# Substitutions in an antibody against SpoVG

The target was the putative septation protein SpoVG from *Heliobacterium modesticaldum*.

Target sequence: MTITDVRVRKVNLEGKMKAIVSVTFDNAFVVHDVKVVEGQKGLFVAMPSRRTPEGEYRDIAHPISAKAREQISVAVLNAYQEALASAIA

Starting antibody Fv, numbered sequentially along each chain: VH: EVQLVQSGAEVKKPGESLKISCKGSGYIFTNYLIGWVRQMPGKGLEWMGDINPGNSKTYYSEKFKVQVTISADKSISTAYLQWSSLKASDTAMYYCARFMLGSPGILEYWGQGTLVTVSS VL: DIVMTQTPLSLSVTPGQPASISCRSSQSLVALYSPSQLHWYLQKPGQSPQLLIYEVSKRFEGVPDRFSGSGSGTDFTLKISRVEAEDVGVYYCMQGVGAHDTFGQGTKVEIK

All structures were predicted, and every outcome came from comparing computed interfaces rather than from measurement.

## Design 1

This design put valine in place of heavy-chain Ser103, a CDR-H3 residue that only grazed target Phe44. Predicted binding showed essentially no change, and the starting antibody remained the parent. Valine made equally little contact with the ring, so its greater hydrophobicity probably went unused.

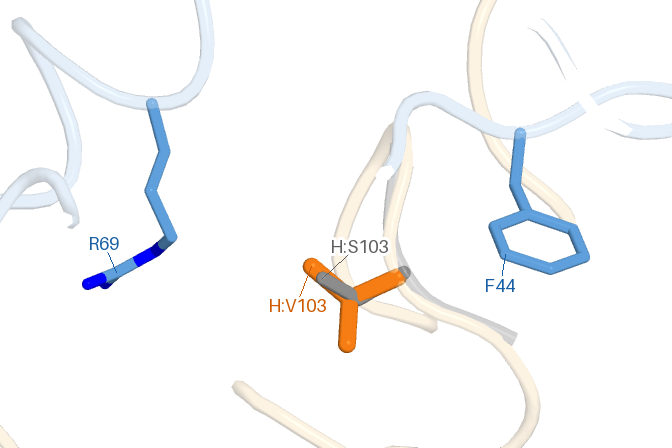
Valine (orange) in place of heavy-chain Ser103 (gray), with target Phe44 and Arg69 (blue). Each close-up shows one of several predicted models, with close polar atoms joined by dashes; the text follows the consensus of the predictions, so the two can differ.

## Design 2

Tyrosine went in place of heavy-chain Asp50, which formed a salt bridge from CDR-H2 to target Lys41. Against the parent, the computed outcome was flat. Tyrosine and heavy-chain Phe99 both packed against the lysine, perhaps making up for the lost charge pair.

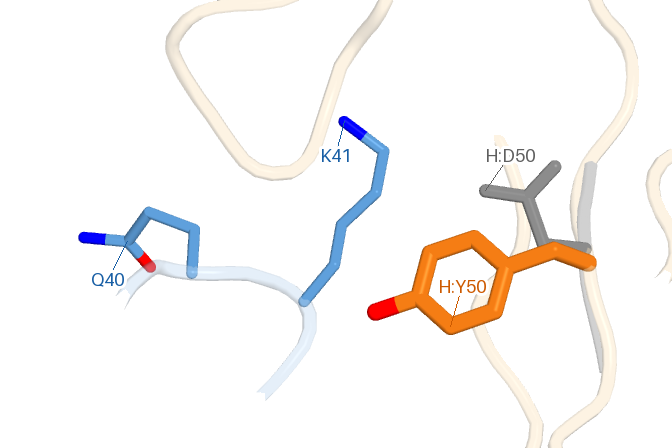
Tyrosine in place of heavy-chain Asp50, with target Gln40 and Lys41.

## Design 3

Phenylalanine was tried in place of light-chain Tyr33, a CDR-L1 residue resting on target Met17, Lys35 and Val37. Predicted binding was on par with the parent's. Phenylalanine kept those contacts and added target Tyr57, suggesting that the hydroxyl was dispensable.

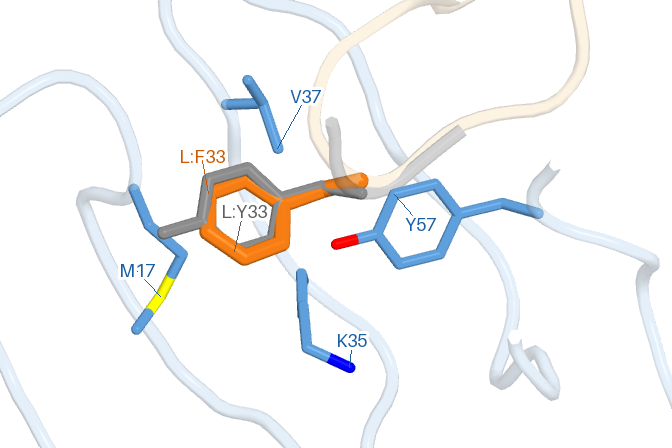
Phenylalanine in place of light-chain Tyr33, with target Met17, Lys35, Val37 and Tyr57.

## Design 4

The heavy chain received isoleucine in place of Leu33, which packed against target Lys41, and methionine in place of Ser103, near target Phe44. The light chain received leucine in place of Glu61, which contacted target Ser65 and Ala66, and threonine in place of Gly98, near target Gln40 and Lys41.

The modelled complex was about as stable as before. Leucine kept the Ser65 contact but lost glutamate's hydrogen bond to the Ala66 backbone, and the other new residues made little or no contact. New hydrogen bonds elsewhere may have compensated.

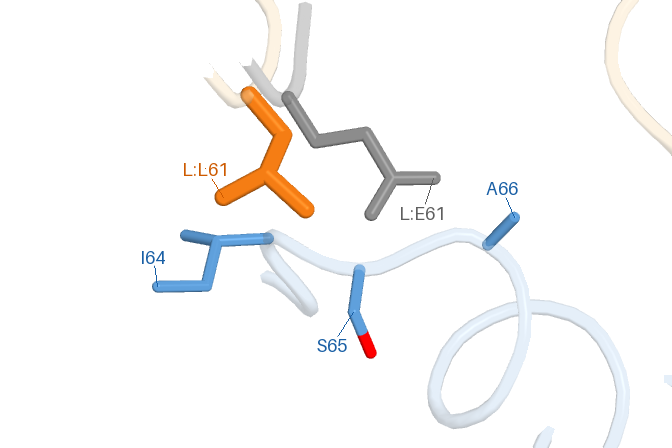
Leucine in place of light-chain Glu61, with target Ile64, Ser65 and Ala66.

## Design 5

Aspartate went in place of heavy-chain Leu101, which lay against target Ser73. The light chain took arginine in place of Val30, near target Gly55 and Glu56, and tyrosine in place of Ala99, whose backbone hydrogen-bonded to target Lys41.

The predicted hold on the target was far looser. The antibody could no longer be placed reliably, so its contacts could not explain the loss or single out a substitution.

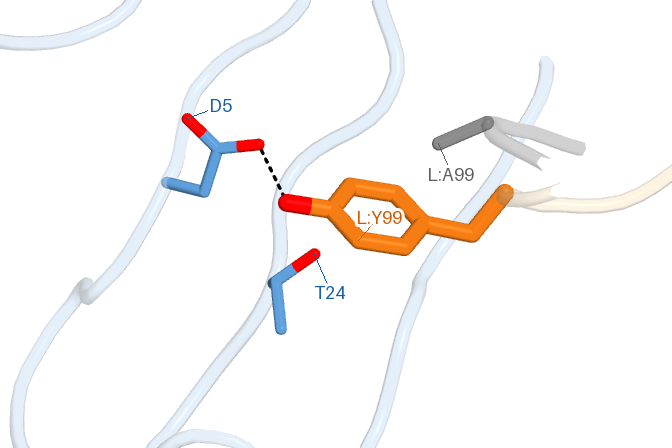
Tyrosine in place of light-chain Ala99, with the parent overlaid on the new pose and target Asp5 and Thr24 drawn.

## Design 6

Tyrosine in place of heavy-chain Asp50, a salt-bridge partner of target Lys41, returned alongside phenylalanine in place of light-chain Ala31 and valine in place of light-chain Leu32. Both CDR-L1 residues had brushed target Tyr57.

No real change in binding was predicted. Tyrosine again lay against Lys41 and phenylalanine met target Phe44, but the loss of polar contacts to Lys41 may have cancelled the added packing.

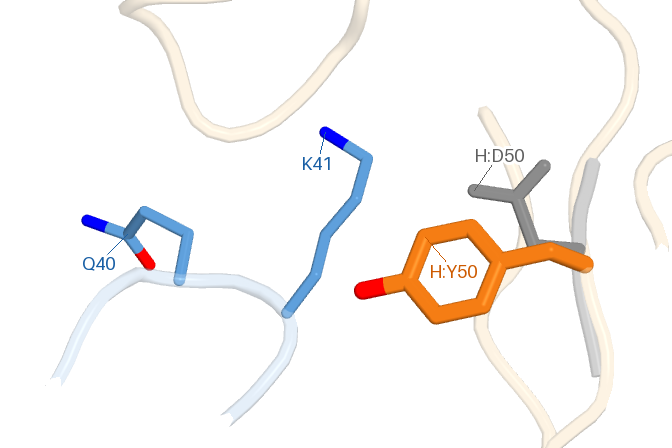
Tyrosine in place of heavy-chain Asp50, with target Gln40 and Lys41.

## Design 7

This design put tyrosine in place of heavy-chain Pro104, which sat against target Phe44 from CDR-H3. The computed effect on binding was neutral. Tyrosine packed against the same residue, so the larger ring apparently offered little beyond proline.

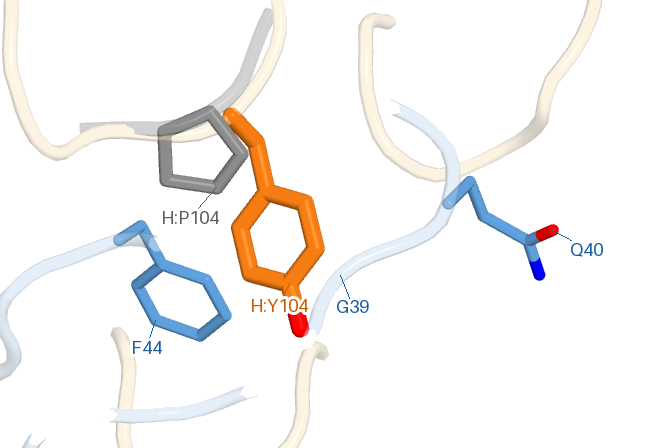
Tyrosine in place of heavy-chain Pro104, with target Gly39, Gln40 and Phe44.

## Design 8

Glycine went in place of heavy-chain Met100, a CDR-H3 residue lying against target Arg69. The variant was expected to bind about as well as the parent. That packing vanished, as did the backbone hydrogen bond from heavy-chain Gly102 to target Val45. A new salt bridge between heavy-chain Arg98 and target Glu70 may have offset both.

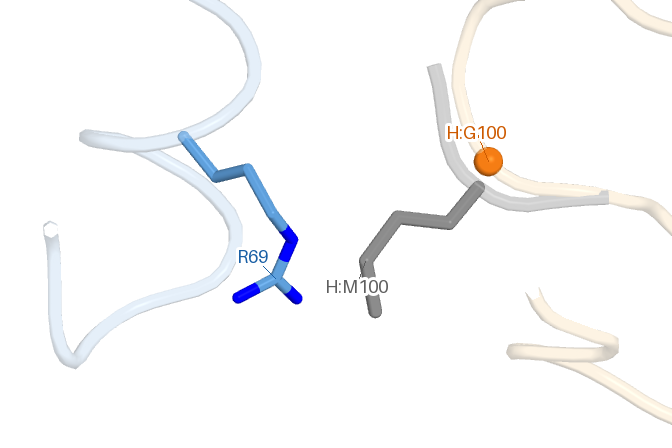
Glycine in place of heavy-chain Met100, with target Arg69.

## Design 9

Serine was tried in place of light-chain Gly98, which skimmed target Gln40 and Lys41 from CDR-L3. The substitution was predicted to stabilize the complex, and this design became the parent.

Serine itself made no closer contact, but heavy-chain Leu101 reached target Leu77 and light-chain Gln37 reached target Phe44. The benefit was probably indirect, perhaps because serine restricts a loop more than glycine does.

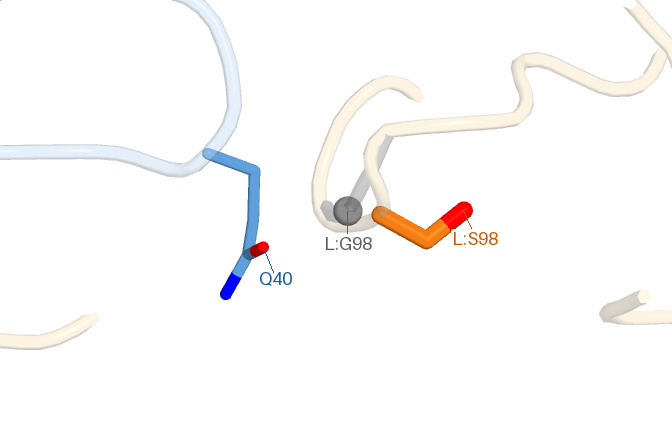
Serine in place of light-chain Gly98, with target Gln40.

## Design 10

The heavy chain took tyrosine in place of Asn31, alanine in place of Leu101 and glutamine in place of Pro104. Asn31, in CDR-H1, had no lasting contact. Leu101 had touched target Ser73, Val74 and Leu77, and Pro104 target Gly42 and Phe44.

The predicted hold tightened, and all three were carried into the new parent. Tyrosine reached target Val74, while alanine settled against target Arg69 and Glu70. Glutamine packed against target Gly39, Lys41 and Phe44 and hydrogen-bonded to the backbone of Gln40, Lys41 and Gly42. Its amide, both donor and acceptor, plausibly suited that loop, although no substitution was tested alone.

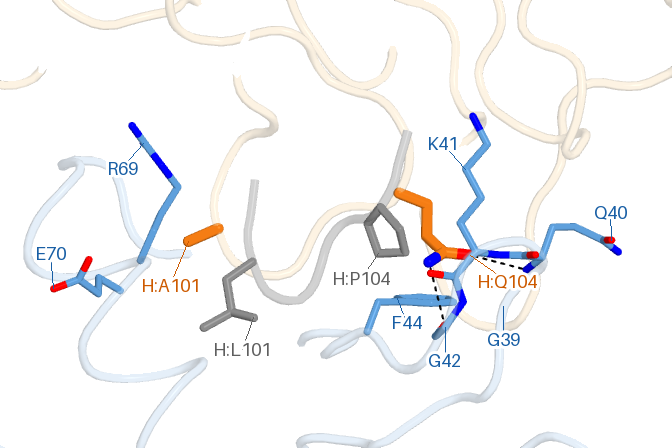
Glutamine in place of heavy-chain Pro104 and alanine in place of heavy-chain Leu101, with target Gly39 to Gly42, Phe44, Arg69 and Glu70.

## Design 11

Threonine went in place of heavy-chain Ser103, which had no persistent contact in this parent. Predicted binding neither rose nor fell appreciably. Like valine earlier, threonine only grazed target Phe44, suggesting that this position had little to grip.

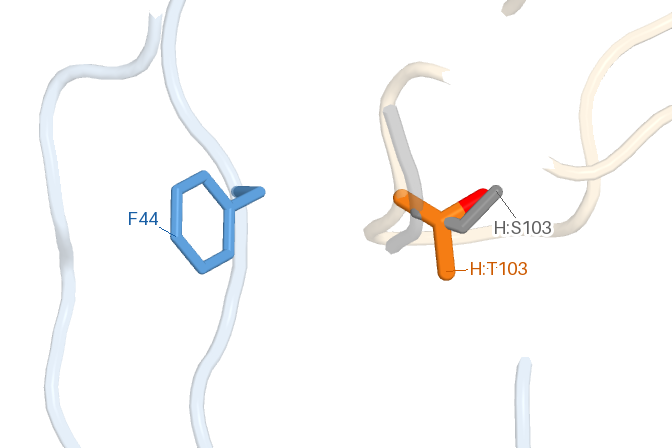
Threonine in place of heavy-chain Ser103, with target Phe44.

## Design 12

Both salt-bridge partners of target Lys41 changed, with tryptophan in place of heavy-chain Asp50 and glutamate in place of light-chain Asp101. The light chain also took histidine in place of Val30, near target Gly55 and Glu56, and leucine in place of Lys58, which paired with target Asp59 and touched His62.

The computed outcome was negative for binding, and the parent stayed. Glutamate preserved its salt bridge and histidine remained peripheral. Tryptophan packed against Lys41 and leucine against His62, but neither could pair charges. Since tyrosine had been tolerated at heavy-chain position 50, losing the Asp59 bridge or accommodating tryptophan's bulk seemed likelier causes than losing Asp50 alone.

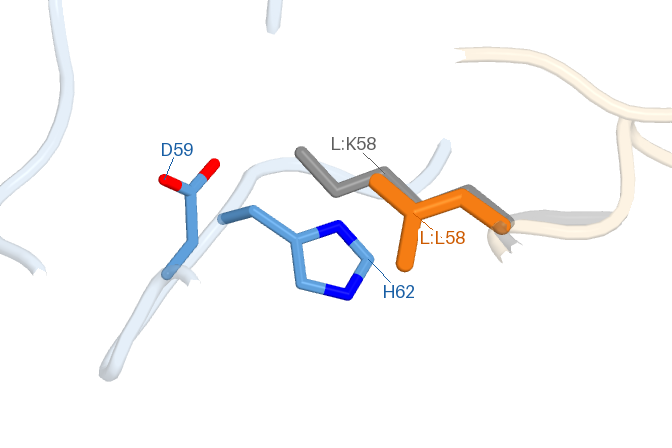
Leucine in place of light-chain Lys58, with target Asp59 and His62.

## Design 13

Histidine was tried in place of light-chain Glu55, a CDR-L2 acid close to the similarly charged target Asp59. Predicted binding matched the parent's. Histidine removed the apparent repulsion but found no steady partner, so the neighbouring charges may have cost little.

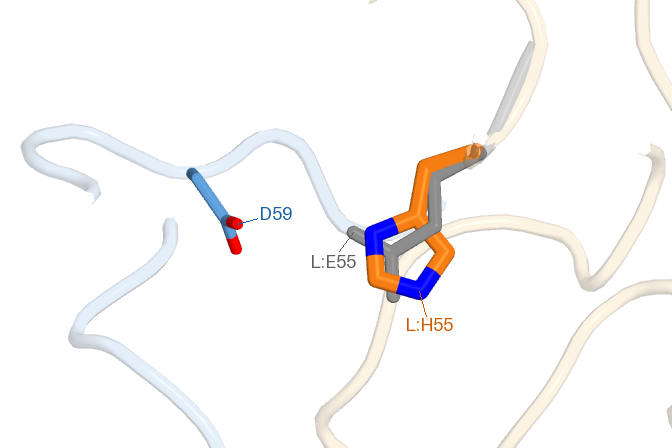
Histidine in place of light-chain Glu55, with target Asp59.

## Design 14

The heavy chain received histidine in place of Tyr32, isoleucine in place of Phe99 and glycine in place of Met100. These had contacted target Glu70, Lys41 and Arg69, respectively. Proline went in place of light-chain Ser34, which brushed target Phe44, Ala46 and Tyr57.

The complex's predicted stability was essentially unchanged. Histidine retained the hydrogen bond to Glu70 and proline packed against Phe44, while isoleucine and glycine lost contact. Heavy-chain Trp47 now met Lys41, and gains and losses apparently balanced.

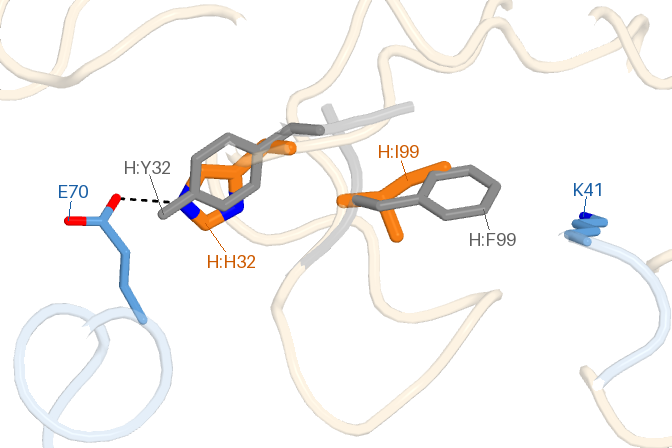
Histidine in place of heavy-chain Tyr32 and isoleucine in place of heavy-chain Phe99, with target Lys41 and Glu70.

## Design 15

In CDR-H1, leucine went in place of heavy-chain Tyr31, which touched target Val74, and aspartate in place of heavy-chain Leu33, which touched target Lys41. Arginine went in place of light-chain Lys58, the partner of target Asp59 and His62.

The modelled hold loosened, and the parent was retained. Leucine and arginine preserved their predecessors' contacts, but aspartate did not pair with Lys41. Heavy-chain Phe99 also left that lysine, and the backbone bond to target Val45 disappeared. Reduced packing around Lys41 may have contributed: an opposite charge nearby does not guarantee a salt bridge.

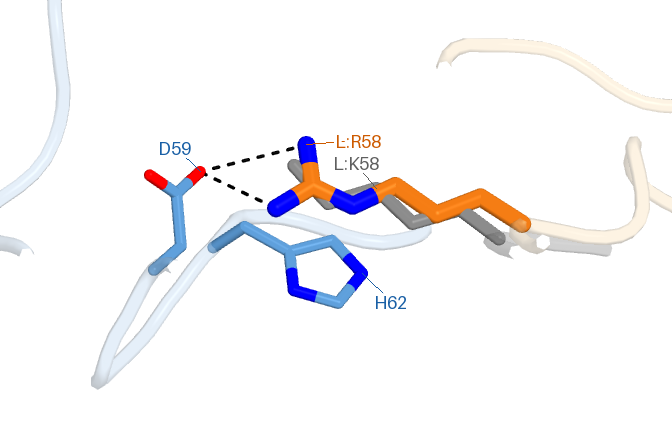
Arginine in place of light-chain Lys58, with target Asp59 and His62.

## Design 16

The heavy chain took threonine in place of Ile28, which had no stable contact, histidine in place of Tyr32, which bonded to target Glu70, and isoleucine in place of Phe99, which touched target Lys41. Arginine went in place of light-chain Ser34, at the edge of target Phe44, Ala46 and Tyr57.

Predicted binding increased, making this the new parent. Arginine lay against Phe44, as its flat, charged group often does with aromatic rings. Histidine kept the Glu70 bond, threonine and isoleucine had no steady partners, and heavy-chain Trp47 met Lys41. Design 14 shared the histidine and isoleucine, so the difference probably involved the arginine, the threonine or keeping heavy-chain Met100.

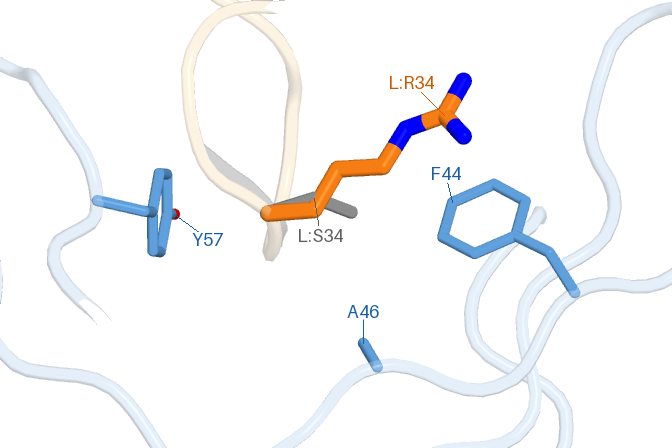
Arginine in place of light-chain Ser34, with target Phe44, Ala46 and Tyr57.

## Design 17

Tyrosine went in place of heavy-chain Met100, which packed against target Arg69, and glutamine in place of light-chain Phe60, which grazed it. In CDR-L3, histidine went in place of light-chain Ala99, which touched target Gln40, and tyrosine in place of light-chain Asp101, which paired with target Lys41.

Compared with the parent, the computed outcome was strongly negative. Heavy-chain Tyr100 hydrogen-bonded to target Arg69 and Ser73, glutamine to Arg69, and histidine to Gln40 and Lys41. Light-chain Tyr101, however, scarcely reached Lys41. The lost salt bridge may have outweighed the new bonds, though its effect was not isolated.

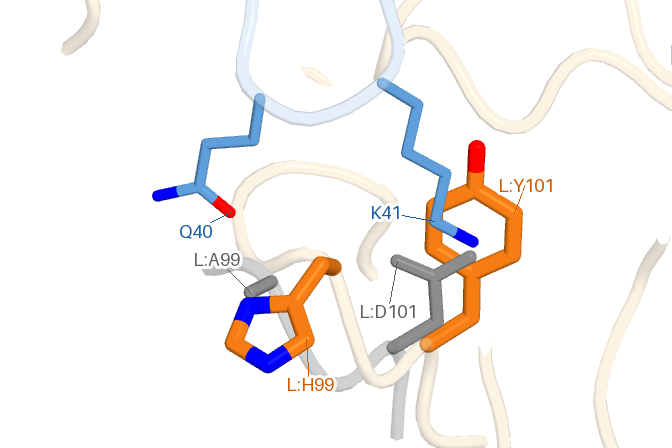
Histidine in place of light-chain Ala99 and tyrosine in place of light-chain Asp101, with target Gln40 and Lys41.

## Design 18

Isoleucine was tried in place of light-chain Ala99, which rested on target Gln40. Expected binding was level with the parent's, and the substitution was not kept. Isoleucine packed against target Gln40 and Lys41 and bonded to both through its backbone. Light-chain Glu61 lost its bonds to target Ala66 and Arg69, possibly cancelling the gain.

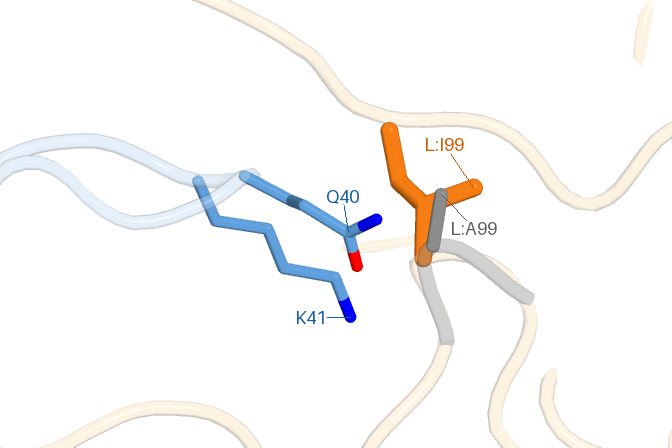
Isoleucine in place of light-chain Ala99, with target Gln40 and Lys41.

## The resulting antibody

Design 16 was the best overall, with a confidently modelled interface and far better predicted binding than the start. It carried heavy-chain Thr28, Tyr31, His32, Ile99, Ala101 and Gln104, and light-chain Arg34 and Ser98.

Final sequence: VH: EVQLVQSGAEVKKPGESLKISCKGSGYTFTYHLIGWVRQMPGKGLEWMGDINPGNSKTYYSEKFKVQVTISADKSISTAYLQWSSLKASDTAMYYCARIMAGSQGILEYWGQGTLVTVSS VL: DIVMTQTPLSLSVTPGQPASISCRSSQSLVALYRPSQLHWYLQKPGQSPQLLIYEVSKRFEGVPDRFSGSGSGTDFTLKISRVEAEDVGVYYCMQGVSAHDTFGQGTKVEIK

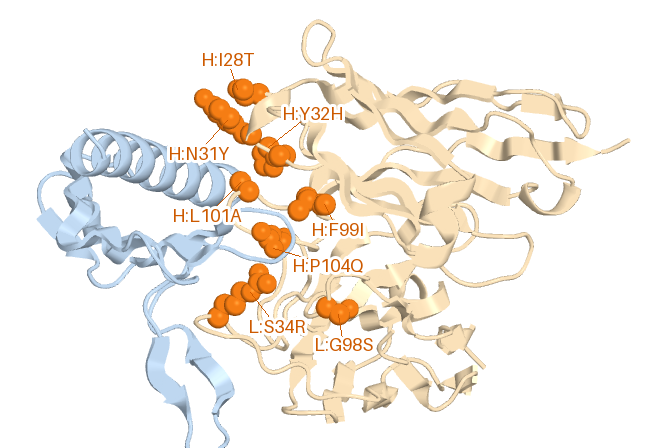
The final complex, with the target pale blue, the antibody pale orange and side chains that differ from the start as orange spheres.

## What this target wants from a binder

The predictions favored surrounding target Lys41 with both charge and packing: an acid at light-chain 101, aspartate or tyrosine at heavy-chain 50, and the rings of heavy-chain Trp47 and Tyr59. Serine at light-chain 98 was the only substitution to help on its own.

The favored combinations placed an amide at heavy-chain 104 against the backbone of the Lys41 loop, and arginine at light-chain 34 against target Phe44. Along the target helix, they had tyrosine at heavy-chain 31, a hydrogen-bonding ring at 32 and small alanine at 101. An aromatic ring at light-chain 33 covered target Met17, Lys35 and Val37, and a positive charge at light-chain 58 paired with target Asp59.

The predictions disfavored combinations that removed the charge at light-chain 58 or 101, or introduced aspartate at heavy-chain 33 or 101. Extra bulk or new contacts often brought no predicted gain when existing interactions were lost in exchange.